Designing an antibody Fv against a PaaD-like protein

The target is a PaaD-like protein (DUF59) from Methanosarcinaceae: MRGDGTIVTKEEVIEVLKTCYDPEIPINIIDLGLVYGVEVERDRVQIKMTLTMPGCPMGELIIENVKRKVEAIEGVKEAKIELVWDPPWTPERISEEAMKRITK

The starting antibody Fv is: VH: EVQLVQSGAEVKKPGESLKISCKGSGYKVTRYWIGWVRQMPGKGLEWMGMILMLLSIIRYSPSFQGQVTISADKSITTAYLQWSSLKASDTAMYYCARDPNQLPPGSTAPWGQGTLVTVSS VL: DIVMTQTPLSSPVTLGQPASISCRSSQSLQYSDGTTFLSWLQQRPGQPPRLLIYKASNRVSGVPDRFSGSGAGTDFTLKISRVEAEDVGVYYCMQSYEMPYTFGGGTKVEIK

The two are predicted to dock like this:
Amino acid sequence: MRGDGTIVTKEEVIEVLKTCYDPEIPINIIDLGLVYGVEVERDRVQIKMTLTMPGCPMGELIIENVKRKVEAIEGVKEAKIELVWDPPWTPERISEEAMKRITK
Amino acid sequence: EVQLVQSGAEVKKPGESLKISCKGSGYKVTRYWIGWVRQMPGKGLEWMGMILMLLSIIRYSPSFQGQVTISADKSITTAYLQWSSLKASDTAMYYCARDPNQLPPGSTAPWGQGTLVTVSS
Amino acid sequence: DIVMTQTPLSSPVTLGQPASISCRSSQSLQYSDGTTFLSWLQQRPGQPPRLLIYKASNRVSGVPDRFSGSGAGTDFTLKISRVEAEDVGVYYCMQSYEMPYTFGGGTKVEIK
């Protein structure tokens, strides 16, 4: 709960997630389609997400950055990242707007 | 039909360059990882690396980093494997294959027919 | 790198009898969500490899149901319930849990 009595919203978390990037692809993780779900329960956030491939060392850096940025939101005490591989990520999950930039 | 078709066999001398190809068709080829695999005569399989054409992401096995170049031309759905200076020890069968990690249920992950590269003095 | 150890090296089998191939990895191939990145490949004589099984137990479309994969963690098995003449070849396990992907040494299945 924040100082004005409100709780963090799913929309606020999504806006923060749009500032998280894959280190090799200049597209944020929302537009890449890596985030499968966001759940907010008072001061706790759960994020279900995947990566472009399993076993990549860069994946741990992405997860750490997501957790840090989401926990920095006012009113968030803890962010938990659930890393999933089913369904597998494919470029078909990239947003239409980001896809246009890639295929220009 | 989902398939990967590779360029024909090559006979080369040490020190020559070579670029072999793997063309995918029958699916959205640029959106799925394609790997390269070496099979030396009478030996097993060795993963060399892979490419995701759409995003131009390339990954190499440490054993092959700096030894080969993986590339693609996404406009013709074709991946390449290239040597700047062949060695006799490069004599092998080379396969391209769709990565199995992205398989949805009911789909297939094709392998190319292989490209035999023979390097002899 | 993850080491993949296959046994046996050779499996001569009478037609219509079962065959069983073991593969062991030097570390777990299973992520916390339960996904297991283990595949089985068949290479018939003079042919490219062909994917049979992915994610330990999922049969690829068009692969006969006499082929089944099982196992978790570090120990995996490919079974052929009734070997047919077309099943002659070398079988490989492959991990795609982490890069570099690695293969077992292969198991030759042949008719005796």

Residues are numbered sequentially along each chain, and antibody residues are marked VH or VL. All structures and binding outcomes described here are computed, and none has been measured.

The site is made mostly of target loops. VH Trp33 and Met50 rest against target Met53, while VH Leu52, Leu54 and Leu55 cover a hydrophobic patch of target Trp89, Pro91, Ile94, Met99 and Ile102. Salt bridges join VH Lys28 to target Glu92 and VH Arg59 to target Glu24. VL Tyr31, Asp33, Thr35 and Phe37 gather around target Trp85. The starting design is the current lead until a variant improves on it.

The first variant puts methionine in place of VH Trp33 and tyrosine in place of VH Leu55, and is predicted to bind worse. The tryptophan meets target Met53, and the leucine meets target Ile94 and Ile102. The variant has no reliable pose, so its own contacts are unknown.

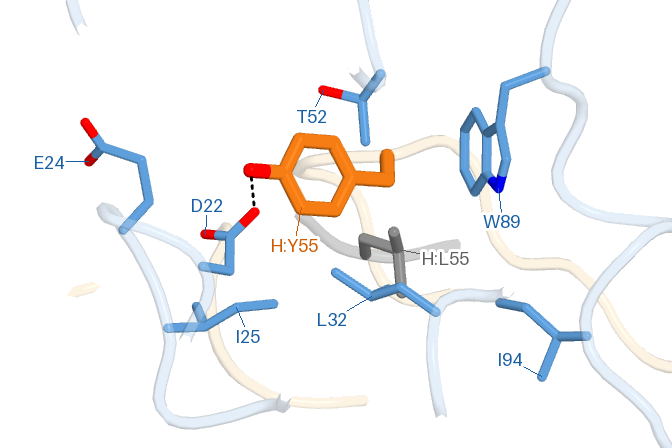
Tyrosine (orange) in place of VH Leu55 (gray), with target residues including Ile25, Trp89 and Ile94 in blue. Throughout, dashed lines are the polar contacts of just the one model drawn; some don't hold up in repeat predictions, and the text doesn't count them.

Isoleucine in place of VL Tyr31, with aspartate in place of VL Ser96, is disfavored by the calculation. The tyrosine lies against target Pro54 and Trp85 and hydrogen-bonds to the Gly55 backbone, while the serine grazes Pro54. An isoleucine side chain cannot make that bond, but the modelled complex is too uncertain to establish a cause.

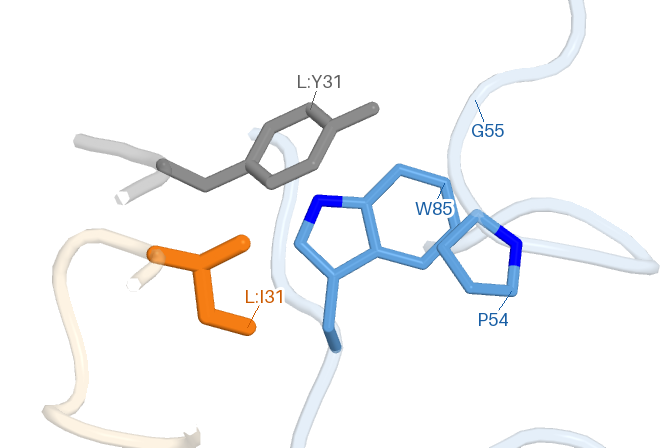
Isoleucine in place of VL Tyr31, with target Pro54, Gly55 and Trp85.

With leucine in place of VL Tyr31 and serine in place of VL Asp33, the Fv is expected to be a weaker binder. The original residues hydrogen-bond to the target backbone at Gly55 and Trp85, respectively. No trustworthy pose emerges, perhaps because these bonds help position the loop.

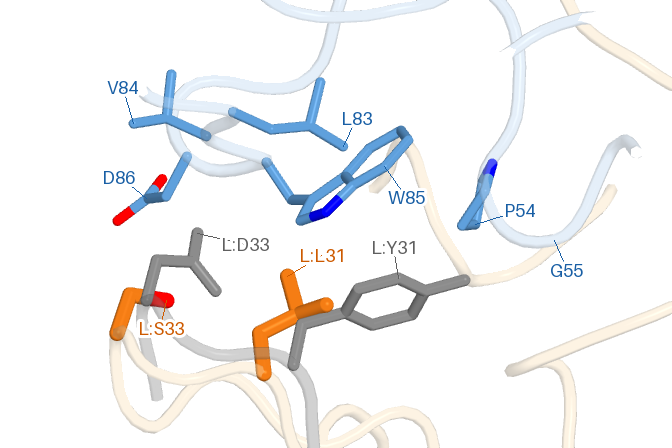
Leucine and serine in place of VL Tyr31 and Asp33, overlaid on the earlier pose beside target Gly55, Val84 and Trp85.

Methionine in place of VH Trp33 and phenylalanine in place of VH Met50 are together predicted to bind worse. Both original side chains touch target Met53, and their replacements cannot be placed with confidence. A ring at VH position 50 apparently does not make up for losing one at 33.

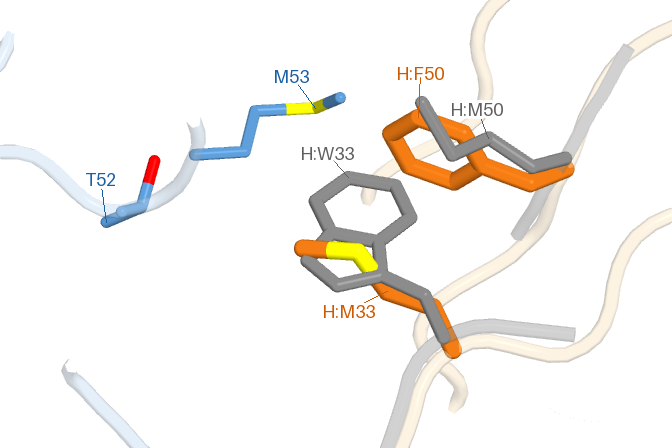
Methionine and phenylalanine in place of VH Trp33 and Met50, with target Thr52 and Met53.

A variant with isoleucine in place of VL Tyr31 and phenylalanine in place of VL Asp33 is disfavored. Nonpolar side chains replace the hydrogen-bonding partners of target Gly55 and Trp85. The new geometry is unresolved, but exposed backbone plausibly needs polar partners.

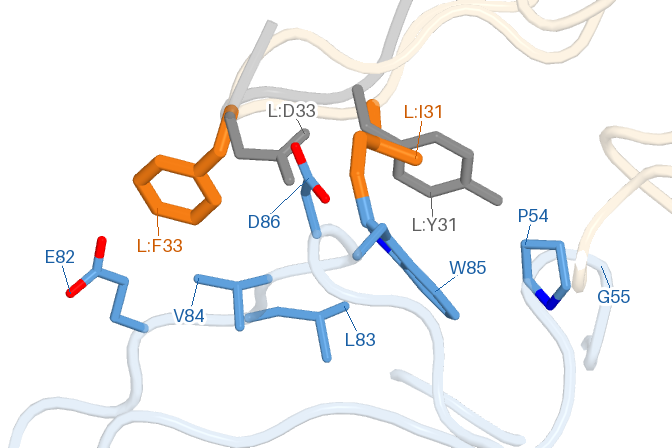
Isoleucine and phenylalanine in place of VL Tyr31 and Asp33, with target Gly55, Val84 and Trp85.

Putting methionine in place of VH Leu55 and tryptophan in place of VL Tyr97 gives a weaker predicted binder. In the current lead, the leucine sits against target Ile94 and Ile102, and the tyrosine only brushes target Pro54 and Gly55. The variant lacks a dependable pose, and neither substitution can be singled out.

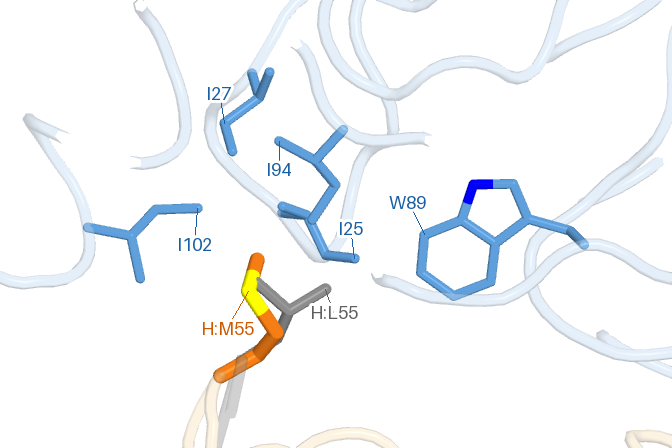
Methionine in place of VH Leu55, with target Trp89, Ile94 and Ile102.

Tyrosine in place of VH Trp33, with glutamine in place of VL Tyr31, is strongly favored by the calculation. The smaller VH ring keeps the contact with target Met53. The glutamine gives up target Pro54 and the Gly55 bond, but stays against Trp85 and gains a hydrogen bond to it. Retaining an aromatic face for methionine and a polar partner for tryptophan may explain the gain, though the contributions cannot be separated. Both substitutions enter the current lead.

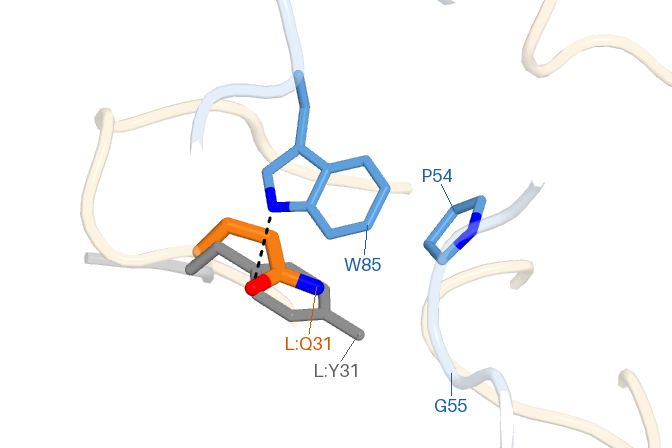
Glutamine in place of VL Tyr31, with target Pro54, Gly55 and Trp85.

With tyrosine in place of VL Asp33 and leucine in place of VL Phe37, predicted binding is far worse. The aspartate touches target Val84 and Trp85 and bonds to the latter's backbone, while the phenylalanine meets target Pro54 and Trp85. No reliable arrangement is found, suggesting that the fit around Trp85 is easily disturbed.

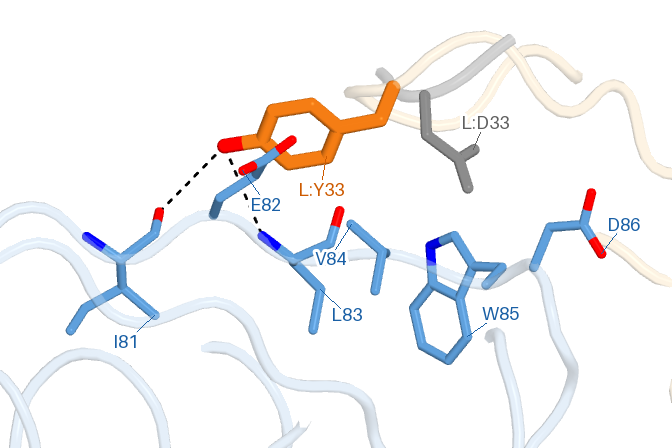
Tyrosine in place of VL Asp33, with target Val84, Trp85 and Asp86.

Serine in place of VH Arg31, with tyrosine in place of VH Leu55, is strongly disfavored. Serine preserves the contact with target Pro91. Tyrosine keeps target Ile102 but trades Trp89 and Ile94 for Ile25. Nearby, VH Leu52 loses target Trp89 and Pro91, and VH Leu54 loses target Met99. The larger ring may be displacing the loop from the hydrophobic patch.

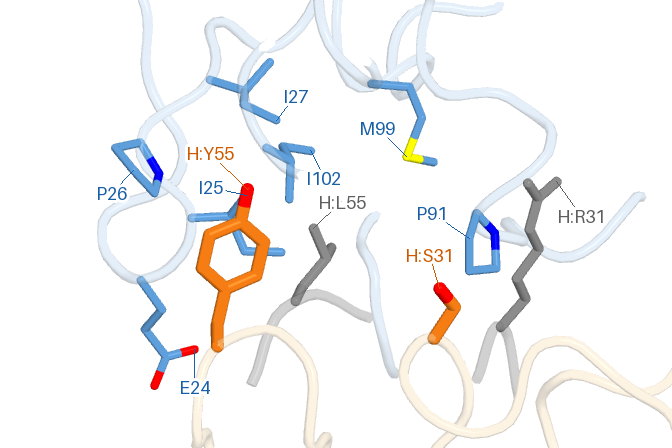
Serine and tyrosine in place of VH Arg31 and Leu55, with target Ile25, Pro91 and Ile102.

Lysine in place of VH Arg59 and tryptophan in place of VL Tyr97 leave predicted binding about the same. Lysine preserves the salt bridge to target Glu24 and the contact with Met53. Tryptophan retains a backbone-to-backbone hydrogen bond with target Gly55 and adds packing against Pro54, Gly55 and Trp85, but VL Gln31 loses its bond to target Trp85. These effects may cancel, and neither substitution is kept.

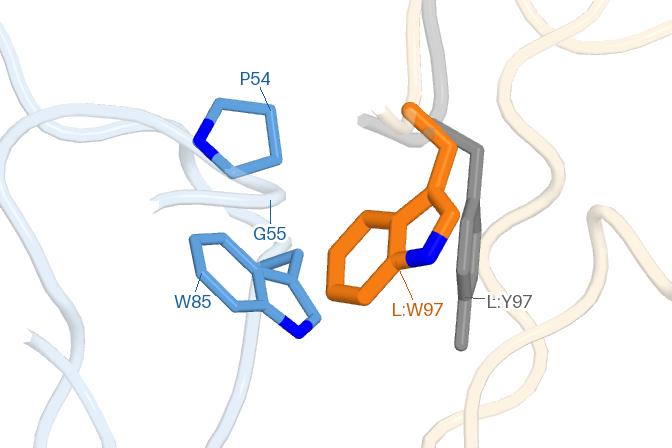
Tryptophan in place of VL Tyr97, with target Pro54, Gly55 and Trp85.

A variant with phenylalanine in place of VH Leu52 and glutamate in place of VH Leu55 is expected to be a much weaker binder. Between them, the leucines cover target Trp89, Pro91, Ile94 and Ile102. The new pose is uncertain, but extra bulk or a charge against this greasy surface could be costly.

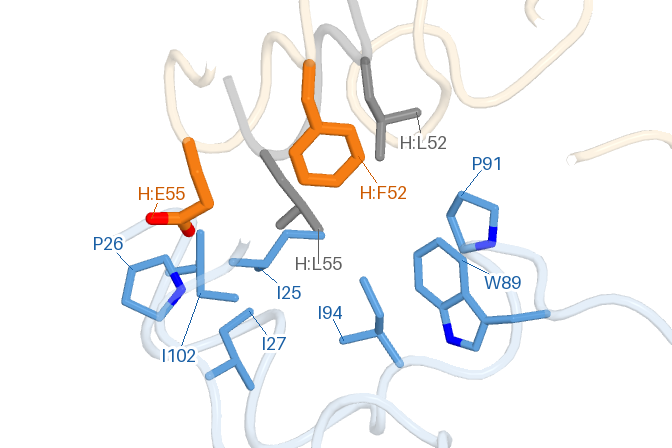
Phenylalanine and glutamate in place of VH Leu52 and Leu55, with target Trp89, Pro91 and Ile94.

Phenylalanine in place of VH Ile57, with asparagine in place of VH Arg59, is predicted to bind far worse. The ring touches target Glu24, whereas isoleucine meets Ile25. Asparagine still reaches target Met53 but cannot form the Glu24 salt bridge, and VH Leu55 loses target Trp89. Both charge pairing and hydrophobic fit seem to suffer.

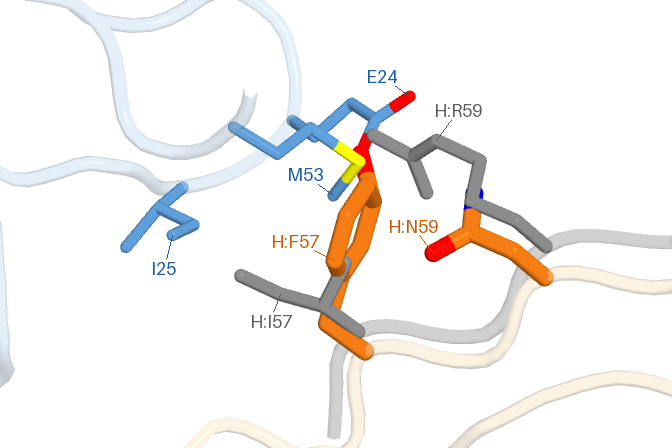
Phenylalanine and asparagine in place of VH Ile57 and Arg59, with target Glu24, Ile25 and Met53.

Asparagine in place of VH Leu54 and serine in place of VH Arg59 are heavily disfavored as a pair. They remove a hydrophobic partner of target Pro91, Met99 and Ile102, along with the charge facing target Glu24. Either loss could matter, and the calculation yields no credible pose.

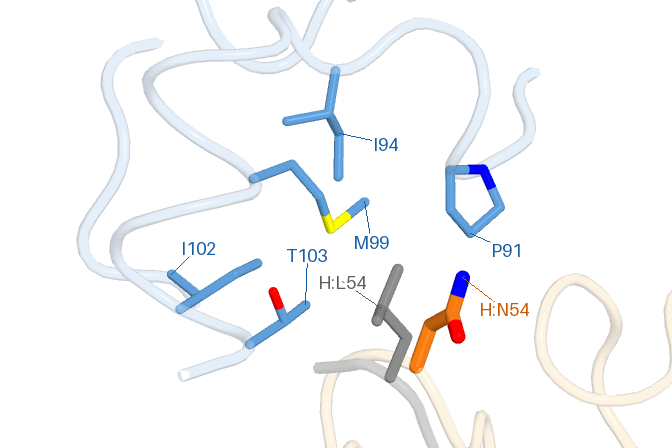
Asparagine in place of VH Leu54, with target Pro91, Met99 and Ile102.

With tyrosine in place of VH Arg31 and alanine in place of VL Val60, the Fv is expected to be a much stronger binder. Tyrosine keeps the contact with target Pro91 and extends to Glu92, although VH Leu52 loses target Pro91. VL position 60 has no steady target contact before or after. Aromatic rings pack well against proline, making tyrosine the likelier cause, but no variant isolates it. Both substitutions join the current lead.

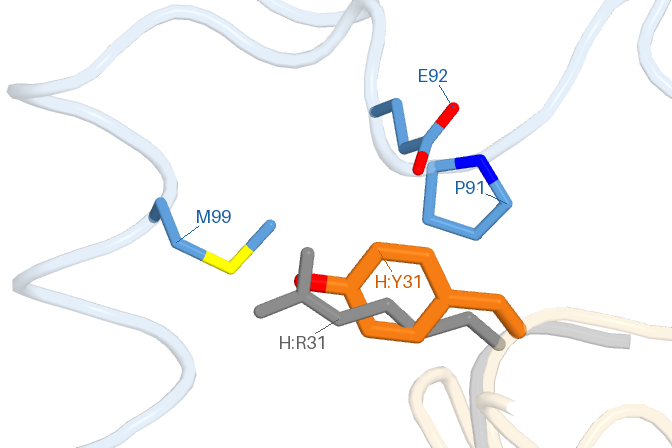
Tyrosine in place of VH Arg31, with target Pro91, Glu92 and Met99.

Valine in place of VH Tyr33, with tyrosine in place of VH Leu55, is predicted to bind much worse. This removes the ring beside target Met53 and enlarges the side chain facing target Trp89, Ile94 and Ile102. No convincing pose results, so a gap at one position and crowding at the other remain conjectures.

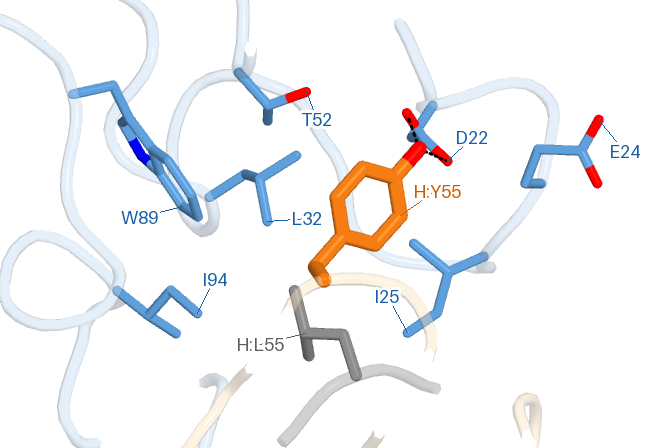
Tyrosine in place of VH Leu55, with target Ile25, Trp89 and Ile94.

Histidine in place of VH Lys28, with tryptophan in place of VL Ser32, is strongly disfavored by the calculation. The lysine pairs with target Glu92, and the serine just grazes target Leu83. Mostly neutral histidine is a poor salt-bridge partner and tryptophan may not fit, but the variant's placement is too doubtful to tell.

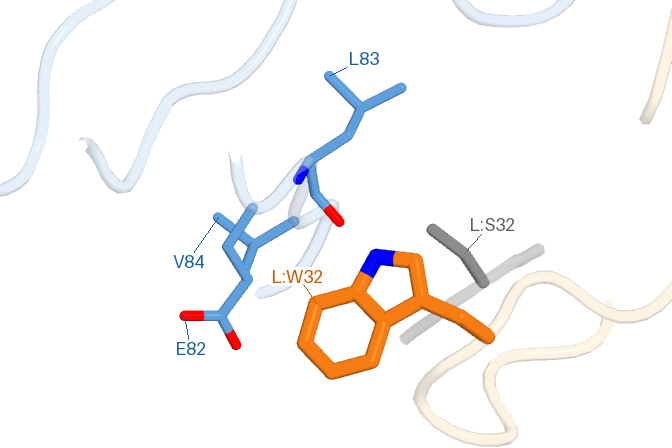
Tryptophan in place of VL Ser32, overlaid on the earlier pose beside target Glu82, Leu83 and Val84.

The best design overall carries VH Tyr31, VH Tyr33, VL Gln31 and VL Ala60. Its interface is modelled with confidence, and it is predicted to bind far better than the start.

Its sequence is: VH: EVQLVQSGAEVKKPGESLKISCKGSGYKVTYYYIGWVRQMPGKGLEWMGMILMLLSIIRYSPSFQGQVTISADKSITTAYLQWSSLKASDTAMYYCARDPNQLPPGSTAPWGQGTLVTVSS VL: DIVMTQTPLSSPVTLGQPASISCRSSQSLQQSDGTTFLSWLQQRPGQPPRLLIYKASNRASGVPDRFSGSGAGTDFTLKISRVEAEDVGVYYCMQSYEMPYTFGGGTKVEIK

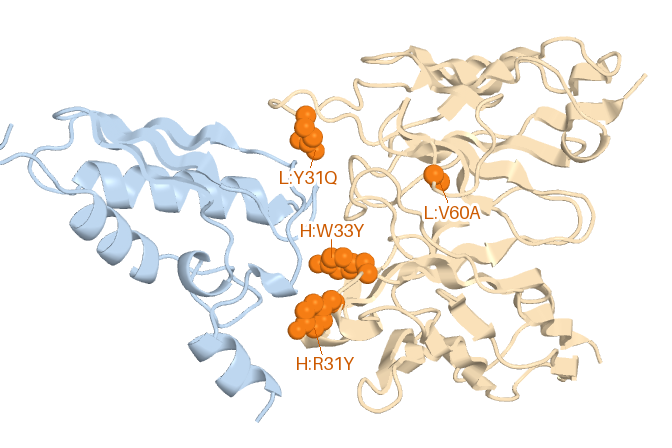
The final complex, with the target pale blue, the Fv pale orange and the side chains that differ from the start as orange spheres.

Because the substitutions come in pairs, preferences at single positions are inferences. The predictions favor tyrosine at VH 33 against target Met53, alongside VH Met50, and tyrosine at VH 31 against target Pro91 and Glu92. They favor leucines at VH 52, 54 and 55 over the hydrophobic patch, and isoleucine at VH 57 beside target Ile25. Positive charges at VH 28 and 59 suit target Glu92 and Glu24, with either arginine or lysine apparently serving at 59. Around target Trp85, the favored arrangement combines hydrogen bonds from VL Gln31 and Asp33 with packing from VL Thr35 and Phe37.

The predictions argue against nonaromatic residues at VH 33, bulkier or polar replacements for the VH leucines, and even methionine at VH 55. They also discourage aliphatic residues at VL 31, large rings at VL 32 or 33, and the loss of either salt bridge.